# Nanobody mutations at a helical surface of a tail assembly chaperone

The nanobody covers a mostly helical surface of its target, a tail assembly chaperone from Lactiplantibacillus plantarum. Leucine, methionine, valine and aromatic side chains share this surface with acidic and other polar residues. Every binding effect described here is a prediction drawn from modeled structures, and nothing has been measured.

Target sequence: MENLMIDGTTCTPKLNYAFANQVKKELSEKGRDGFDVLVDGLLDEDPDQIVNAYYYALAYFKRSQPSRDKVVEALEDTIFADDDKTNAAYSDIMQSLHADNFLARKLTSFVKGYNKIMDIMQKK

Starting nanobody sequence: QVQLQESGGGLVQPGGSLRLSCAASGSSVLRSNMGWYRQPPGKQREWVATILFDFLIAYADSVKGRFAISRDNAKNTVYLQMNDLKPEDTAVYYCNAKKRGRNSWGQGTQVTVSS

A model of the two together, with the target as the first chain:
Amino acid sequence: MENLMIDGTTCTPKLNYAFANQVKKELSEKGRDGFDVLVDGLLDEDPDQIVNAYYYALAYFKRSQPSRDKVVEALEDTIFADDDKTNAAYSDIMQSLHADNFLARKLTSFVKGYNKIMDIMQKK
Amino acid sequence: QVQLQESGGGLVQPGGSLRLSCAASGSSVLRSNMGWYRQPPGKQREWVATILFDFLIAYADSVKGRFAISRDNAKNTVYLQMNDLKPEDTAVYYCNAKKRGRNSWGQGTQVTVSS
């Protein structure tokens, strides 16, 4: 994942416990864990999930966490300014999730659950 | 839409190896959820392996350590390397692509493991 420049500060994305906790708290839906919502959106190439990945990767800043709007502005100047960079960001974020041992296991569980749901729909 | 074509099936002795190929055409599936499924004689179709992007890989317990899924993005093709084949691996093998709530399936390739 790329560093963001926000208000003169270089912000380094970190996919740590603060990331995982804020994703769970803010992205969870009825019956769906927030991590699954994030990954499903990245697979569907939803740019809102690029924003969410970068925003929650700054959760370790705590009270000093840049706002979601500030993250959008930084991404509009960088990743979203280039179609090739936007398209690469989905894979880049997924690789970064996979590089962490804990999040890699959550990705494996997601894939198995997703395939199970899709196979049930196919039977109809 | 995407069209999938499997190849590489055949008759092999127990302990032997085969490499299945799944060529995709009509659209890019290079970073999609790609998988292999199989249907043994008289049984329901079962999941075998999945590759998502180029790195997120999962296997059914029955094939783990013996089968390897991979992809070649330049060829828009997914592979299943099957090693140490057993009679219970006998099935029609299907390639699958899952994207945005849609499943695409190939026509299948027969694998027969027999002494």
């Amino acid at each position: 994942m790329e560093n963001l420049m926000i208000d003169g500060t270089t912000c380094t994305p970190k996919l740590n416990y603060a990331f995982a906790n804020q994703v769970k708290k803010e992205l969870s839906e009825k019956g769906r864990d927030g991590f699954d919502v994030l990954v499903d959106g990245l697979l569907d190439e939803d740019p809102d999930q690029i924003v969410n990945a970068y925003y929650y990767a700054l959760a370790y800043f705590k009270r000093s966490q840049p706002s979601r709007d500030k993250v959008v502005e930084a991404l509009e100047d960088t990743i979203f300014a280039d179609d090739d960079k936007t398209n690469a960001a989905y894979s880049d974020i997924m690789q970064s999730l996979h590089a962490d041992n804990f999040l890699a296991r959550k990705l494996t569980s997601f894939v198995k659950g997703y395939n199970k749901i899709m196979d049930i729909m196919q039977k109809k | 839409q995407v069209q999938l074509q499997e190849s590489g099936g055949g008759l092999v002795q127990p302990g032997g190896s085969l490499r299945l190929s799944c060529a995709a055409s009509g659209s890019s599936v290079l970073r999609s959820n790609m998988g292999w499924y199989r249907q043994p004689p008289g049984k329901q179709r079962e999941w075998v392996a999945t590759i998502l992007f180029d790195f997120l890989i999962a296997y059914a317990d029955s094939v783990k350590g013996r089968f390897a899924i991979s992809r070649d993005n330049a060829k828009n093709t997914v592979y299943l390397q099957m090693n140490d084949l057993k009679p219970e691996d006998t099935a029609v093998y299907y390639c699958n692509a899952k994207k945005r709530g849609r499943n695409s399936w190939g026509q299948g390739t027969q694998v027969t493991v027999s002494s």

Residues are numbered sequentially along each chain, without an antibody numbering scheme. In the starting model, the binder's CDR2 loop lies against target Leu43, Met94, His98 and Val111, while CDR3 reaches target Asp44, Glu45 and the stretch from Tyr114 to Gln122. Each candidate is built on and compared with the baseline, the best design up to that point.

## 1. Candidate L52F

The L52F variant is compared with the starting design, and its predicted binding is about equivalent. Binder Leu52, in CDR2, rests against target Leu43 and Val111, and phenylalanine keeps the same partners. The larger ring appears to fit without adding anything useful. A salt bridge also forms between binder Asp61 and target Lys112, but the starting design remains the baseline.

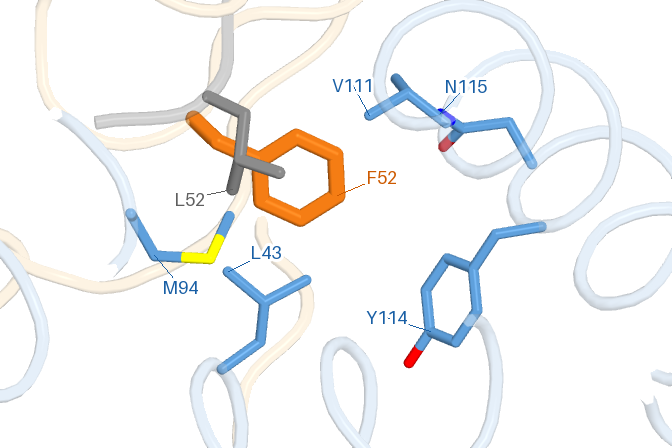
L52F near target Leu43, Met94 and Val111, with the old side chain in gray, the new one in orange and target residues in blue. Here and below, any dashes link polar atoms that lie close in one sampled model; the text goes by what most predictions agree on, which may be fewer bonds.

## 2. Candidate R102Y

The computed result for R102Y is essentially unaltered binding. Binder Arg102, in CDR3, only grazes target Met118, and tyrosine makes no lasting contact with the target. Elsewhere, binder Arg100 gains packing and a salt bridge with target Asp44, while binder Asn103 and Trp105 lose their hydrogen bonds to target Gln122. These changes may offset one another, and the mutation is not kept.

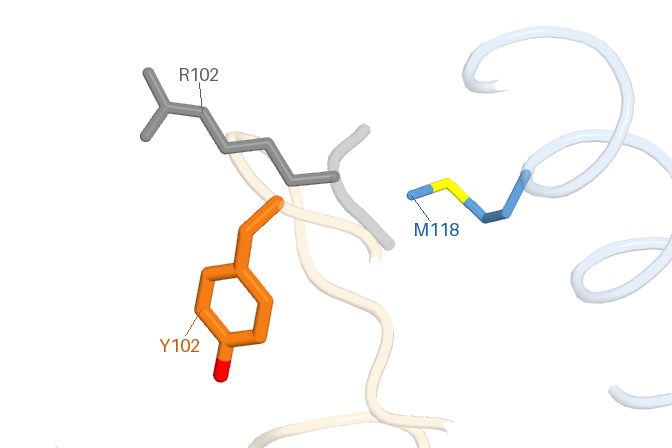
R102Y beside target Met118.

## 3. Candidate N33I

Binding after N33I is predicted to be better than that of the baseline. Binder Asn33, in CDR1, forms a hydrogen bond with target Asn115. Isoleucine gives up that bond and sits against target Leu43 and Tyr114, which suggests that covering these hydrophobic side chains is worth more than the polar contact.

Binder Arg31 also gains contact with target Glu45 and a hydrogen bond to the backbone of target Asn87, and binder Arg100 settles against target Asp44. N33I enters the baseline.

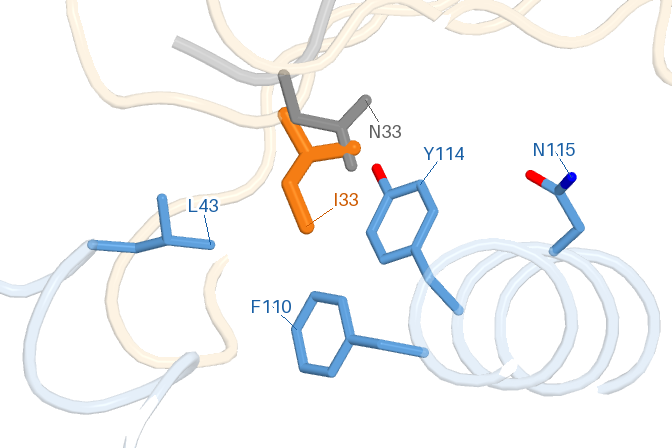
N33I among target Leu43, Phe110, Tyr114 and Asn115.

## 4. Candidate N96S

For the N96S variant, binding is expected to remain much the same. Binder Asn96, in CDR3, has no persistent partner on the target, and the smaller serine only brushes target Tyr114. Binder Asn103 gains a hydrogen bond to that tyrosine, while binder Arg100 loses its packing against target Asp44. Exchanging small polar side chains here seems to matter little, and Asn96 stays.

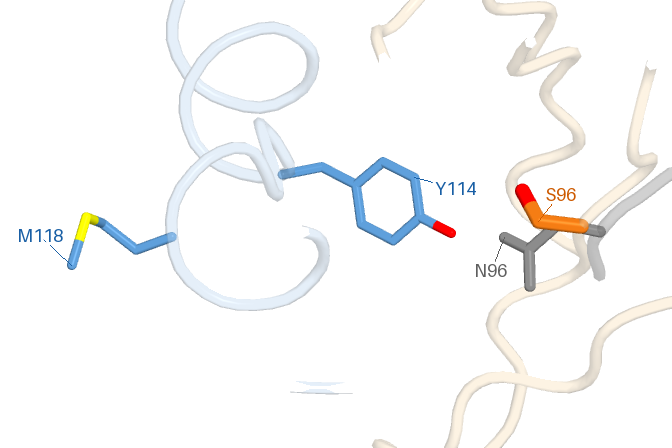
N96S near target Tyr114 and Met118.

## 5. Candidate T50I with L56I

With T50I and L56I together, the modeled complex stays about as strong as before. Both positions lie in CDR2. Binder Thr50 contacts target Val111 and hydrogen bonds to target Asn115, whereas isoleucine touches both but has no hydroxyl for the bond. Ile56 keeps the contacts of binder Leu56 with target His98 and Leu107 and adds Val111, which binder Leu52 also meets in this model.

The added packing may compensate for the lost hydrogen bond, although neither mutation is tested alone. Neither is carried forward.

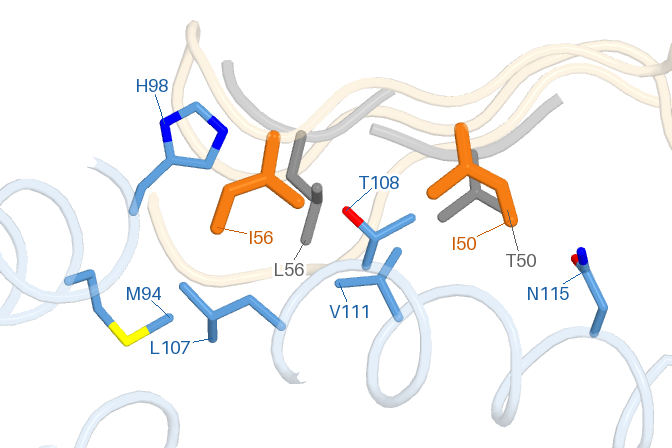
T50I and L56I with target His98, Leu107, Val111 and Asn115.

## 6. Candidate N96L

Set against the baseline, the N96L variant is predicted to bind worse. Leucine reaches target Met118 from a CDR3 position where asparagine makes no regular contact. Pairing two hydrophobic side chains would ordinarily seem favorable, so the contacts do not explain the decline. The binder keeps Asn96.

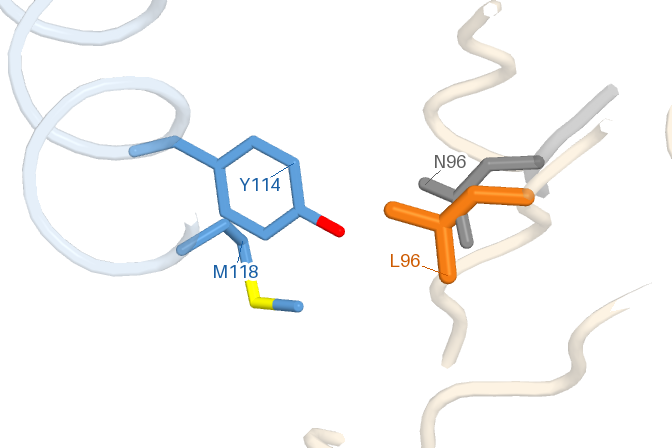
N96L near target Tyr114 and Met118.

## 7. Candidate R31F

The computed result for R31F is much tighter binding. Binder Arg31, in CDR1, lies against target Glu45 and Tyr90, with a salt bridge to Glu45 and a hydrogen bond to the backbone of target Asn87. Phenylalanine retains the packing and loses both polar interactions. Binder Asn103 also gains a hydrogen bond to the backbone of target Met118.

A plausible reading is that a rigid ring covers Tyr90 and the aliphatic part of Glu45 at less cost than a flexible, charged arginine, which must shed water to bind. R31F joins N33I in the baseline.

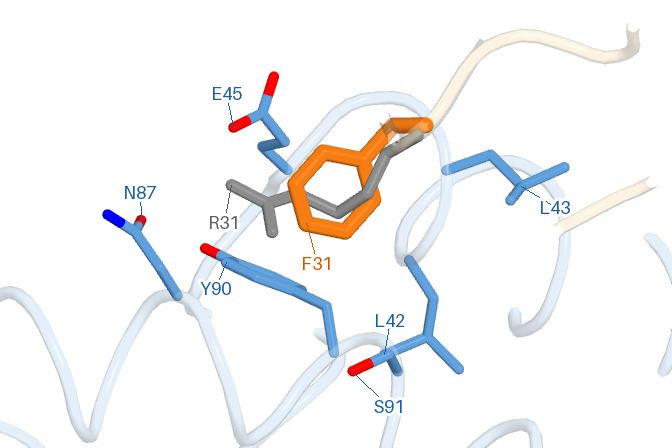
R31F with target Glu45, Asn87 and Tyr90.

## 8. Candidate K98H

Predicted binding after K98H is worse than that of the baseline. Binder Lys98, in CDR3, runs along target Tyr114, Asn115 and Met118 and forms a salt bridge with target Asp119. Histidine, shorter and mostly neutral, retains only Tyr114.

Binder Tyr37 also loses its hold on target Asp119, and the backbone of binder Arg100 loses a hydrogen bond to target Tyr114. A new contact between binder Trp47 and target Asn115 apparently does not make up for these losses on this baseline, which is unchanged.

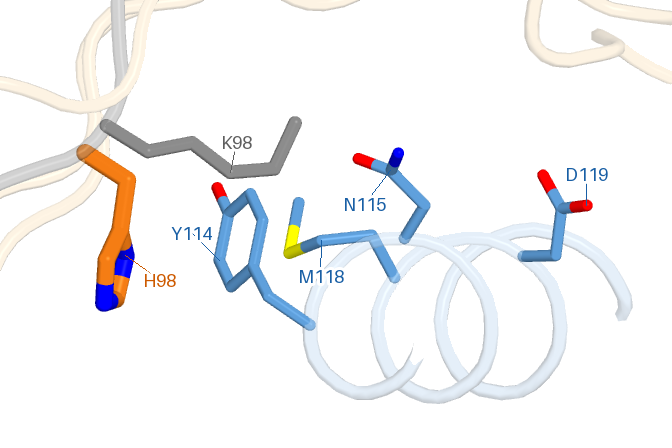
K98H with target Tyr114, Asn115, Met118 and Asp119.

## 9. Candidate L52I

For the L52I variant, binding is expected to deteriorate. In the current baseline, binder Leu52 contacts target Leu43, and isoleucine reaches both Leu43 and Val111. Binder Ile33 and Thr50 gain contacts with the same two residues, respectively.

CDR3, however, loses ground: Lys98 no longer rests on target Asn115, and the hydrogen bonds from Arg100 to target Tyr114 and from Asn103 to target Met118 disappear. Branching closer to the backbone may shift how the binder sits, at the expense of this loop. The candidate is set aside.

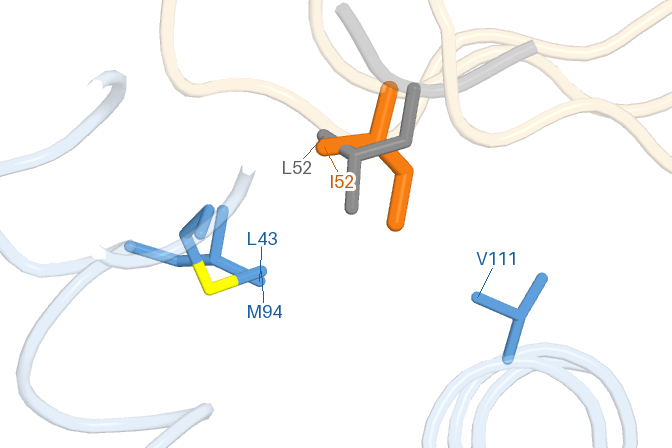
L52I near target Leu43, Met94 and Val111.

## 10. Candidate L52I with K98H

With L52I and K98H combined, the complex is predicted to strengthen, although each mutation alone is unfavorable. Binder Ile52 keeps the leucine's contact with target Leu43 and now reaches target Phe110. Binder His98 again touches only target Tyr114, giving up the lysine's contacts with Asn115, Met118 and Asp119.

In the binder framework, Tyr37 moves from target Asp119 to Gln122, and the backbone of Arg45 hydrogen bonds to that glutamine. Binder Ile33 gains contact with target Leu43, while binder Arg100 loses a salt bridge to target Asp44. The pair may permit a slightly different seating that neither mutation achieves separately. Both enter the baseline.

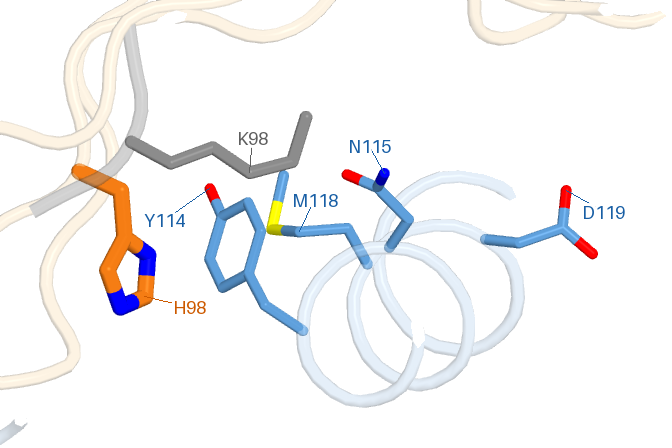
K98H in the double mutant, with target Tyr114, Asn115, Met118 and Asp119.

## 11. Candidate F55K

The F55K variant is compared with the new baseline, and its predicted binding is far worse. Binder Phe55, in CDR2, spans target Met94, Gln95 and His98, whereas lysine makes only glancing contact with His98. A flexible, charged chain is probably a poor substitute for the broad face of the ring. Binder Arg45 also loses its backbone hydrogen bond to target Gln122, and binder Thr50 parts from target Tyr114. Phe55 is retained.

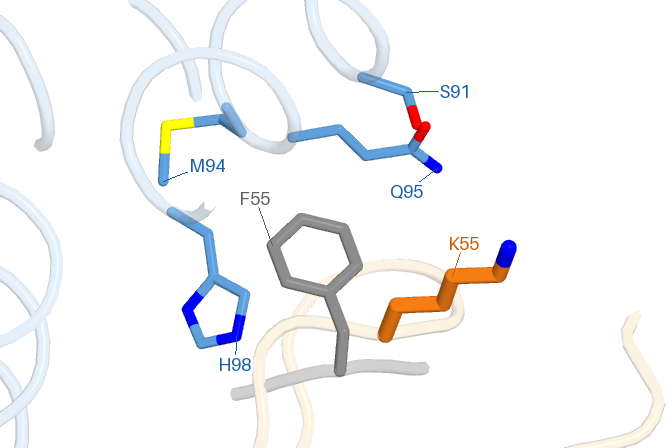
F55K with target Ser91, Met94, Gln95 and His98.

## 12. Candidate F53D

The computed result for F53D is much weaker binding. Binder Phe53, also in CDR2, fits against target Leu43, Ser91 and Met94, all of which aspartate scarcely reaches. The likely cost is lost hydrophobic packing together with a charge placed beside nonpolar side chains. Binder Leu56 gains contact with target Val111, but binder Arg45 and Thr50 lose contacts with target Gln122 and Tyr114, respectively. Phe53 stays.

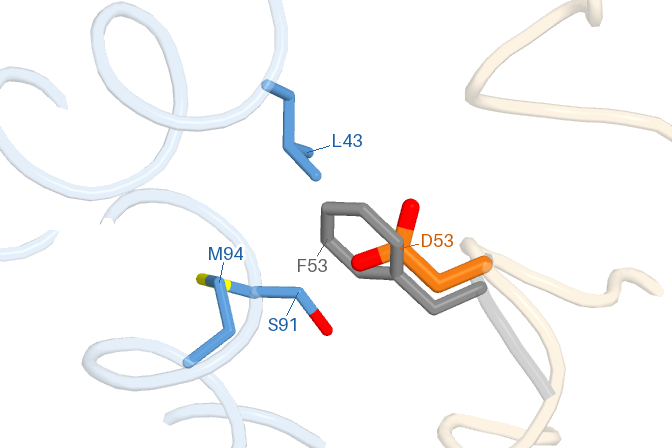
F53D with target Leu43, Ser91 and Met94.

## 13. Candidate A58S

Binding after A58S is predicted to be better than that of the baseline. Binder Ala58, in CDR2, lies just within reach of target Val111 and Asn115. Serine adds a hydroxyl that hydrogen bonds to Asn115, and binder Trp105 gains contact with target Met118. The benefit probably comes from giving the target's amide a partner with very little added bulk. A58S is carried forward.

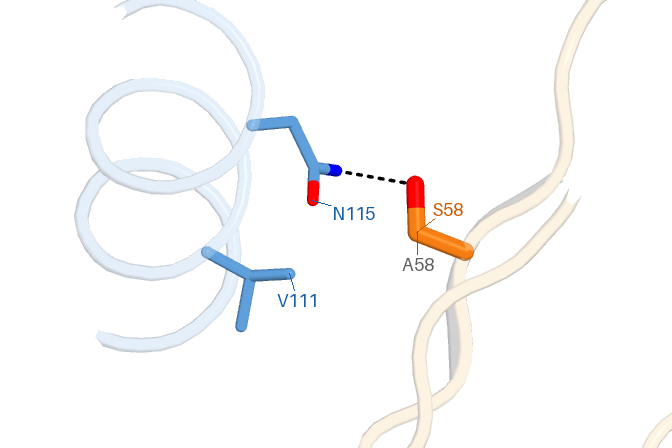
A58S beside target Val111 and Asn115.

## 14. Candidate V29I with R102Q

For the variant carrying V29I and R102Q, binding is expected to persist roughly unchanged. Neither binder position, 29 in CDR1 or 102 in CDR3, engages the target consistently before or after mutation, which fits the lack of effect. Binder Trp47 gains packing and a backbone hydrogen bond with target Asp119, while binder Trp105 loses contact with target Met118. The baseline stands.

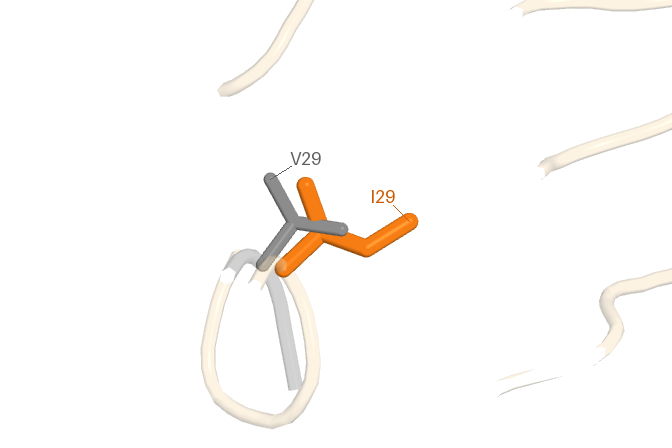
V29I, with no target residue close enough to be drawn.

## 15. Candidate I33L

Owing to I33L, the modeled complex weakens sharply. Binder Ile33, in CDR1, bridges target Leu43 and Tyr114, but leucine holds only Tyr114. The hydrogen bonds from binder Arg45 to target Gln122 and from binder Ser58 to target Asn115 also disappear, as does the contact of binder Thr50 with target Tyr114. Because the two side chains are isomers, the result points to shape as a requirement beyond hydrophobicity. Ile33 is retained.

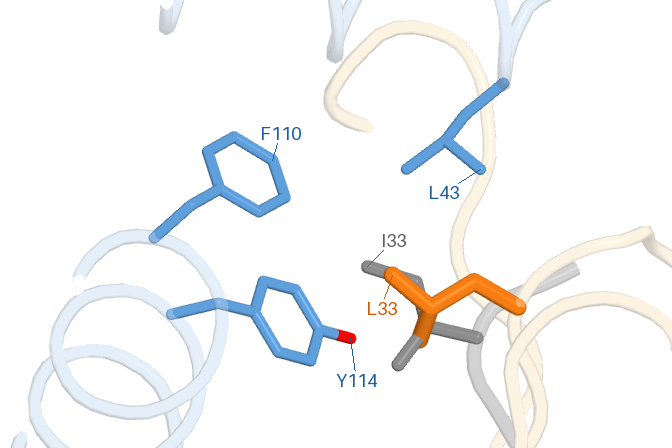
I33L among target Leu43, Phe110 and Tyr114.

## 16. Candidate F55H

Set against the baseline, the F55H variant is predicted to bind far worse. Histidine meets the same target residues as binder Phe55: Met94, Gln95 and His98. Elsewhere, binder Phe53 gains contact with target Tyr90, and binder Trp105 loses target Met118.

These contacts alone do not account for so large a decline. Together with F55K, the result suggests that the site favors a large nonpolar side chain over a polar one, even when that is aromatic. Phe55 stays.

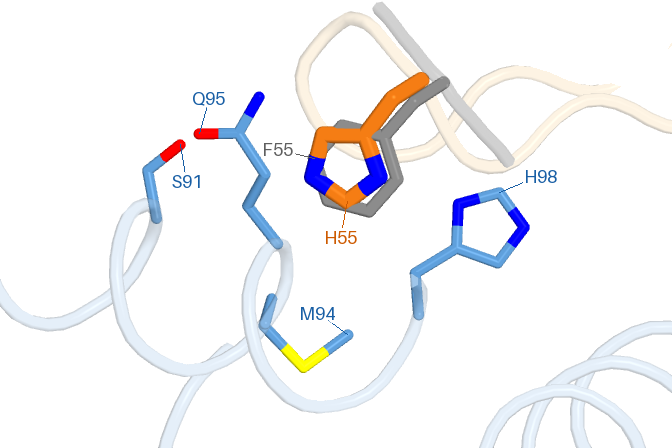
F55H with target Ser91, Met94, Gln95 and His98.

## The resulting design

The best design overall is candidate 13, which carries R31F, N33I, L52I, A58S and K98H. Its predicted binding is far better than that of the starting nanobody, and its interface is modeled with confidence.

Final nanobody sequence: QVQLQESGGGLVQPGGSLRLSCAASGSSVLFSIMGWYRQPPGKQREWVATIIFDFLISYADSVKGRFAISRDNAKNTVYLQMNDLKPEDTAVYYCNAHKRGRNSWGQGTQVTVSS

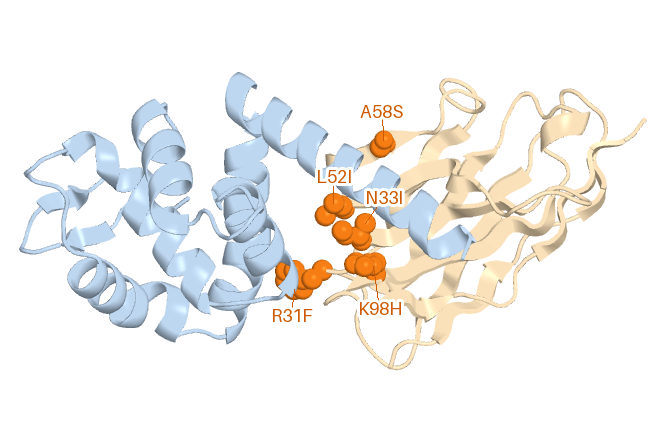
The whole final complex, with the target in pale blue, the binder in pale orange and the side chains that differ from the start as orange spheres.

## What the predictions favor at this surface

The predictions favor a hydrophobic center built from CDR1 and CDR2. Binder Phe31 covers target Glu45 and Tyr90, and binder Ile33 joins target Leu43 to Tyr114. Binder Phe53 and Phe55 supply nonpolar rings around target Met94. Isoleucine at binder position 52 and histidine at 98 are favored only as a pair.

Polar contacts surround this center. Small hydroxyl side chains at binder positions 50 and 58 hydrogen bond to target Asn115. In the final model, binder Lys99 and Arg100 meet target Glu45 and Asp44, and framework residues Tyr37, Arg45 and Trp105 gather at target Gln122, although no mutation tests these binder residues directly.

The changes to avoid in the binder are aspartate at 53, charged or polar replacements at 55, leucine at 33 or 96, and either L52I or K98H alone. The mutations tried at 29 and 102 offer no predicted gain. Overall, the models favor closely fitted nonpolar side chains at binder positions 31, 33, 53 and 55, even where these displace a hydrogen bond or a salt bridge.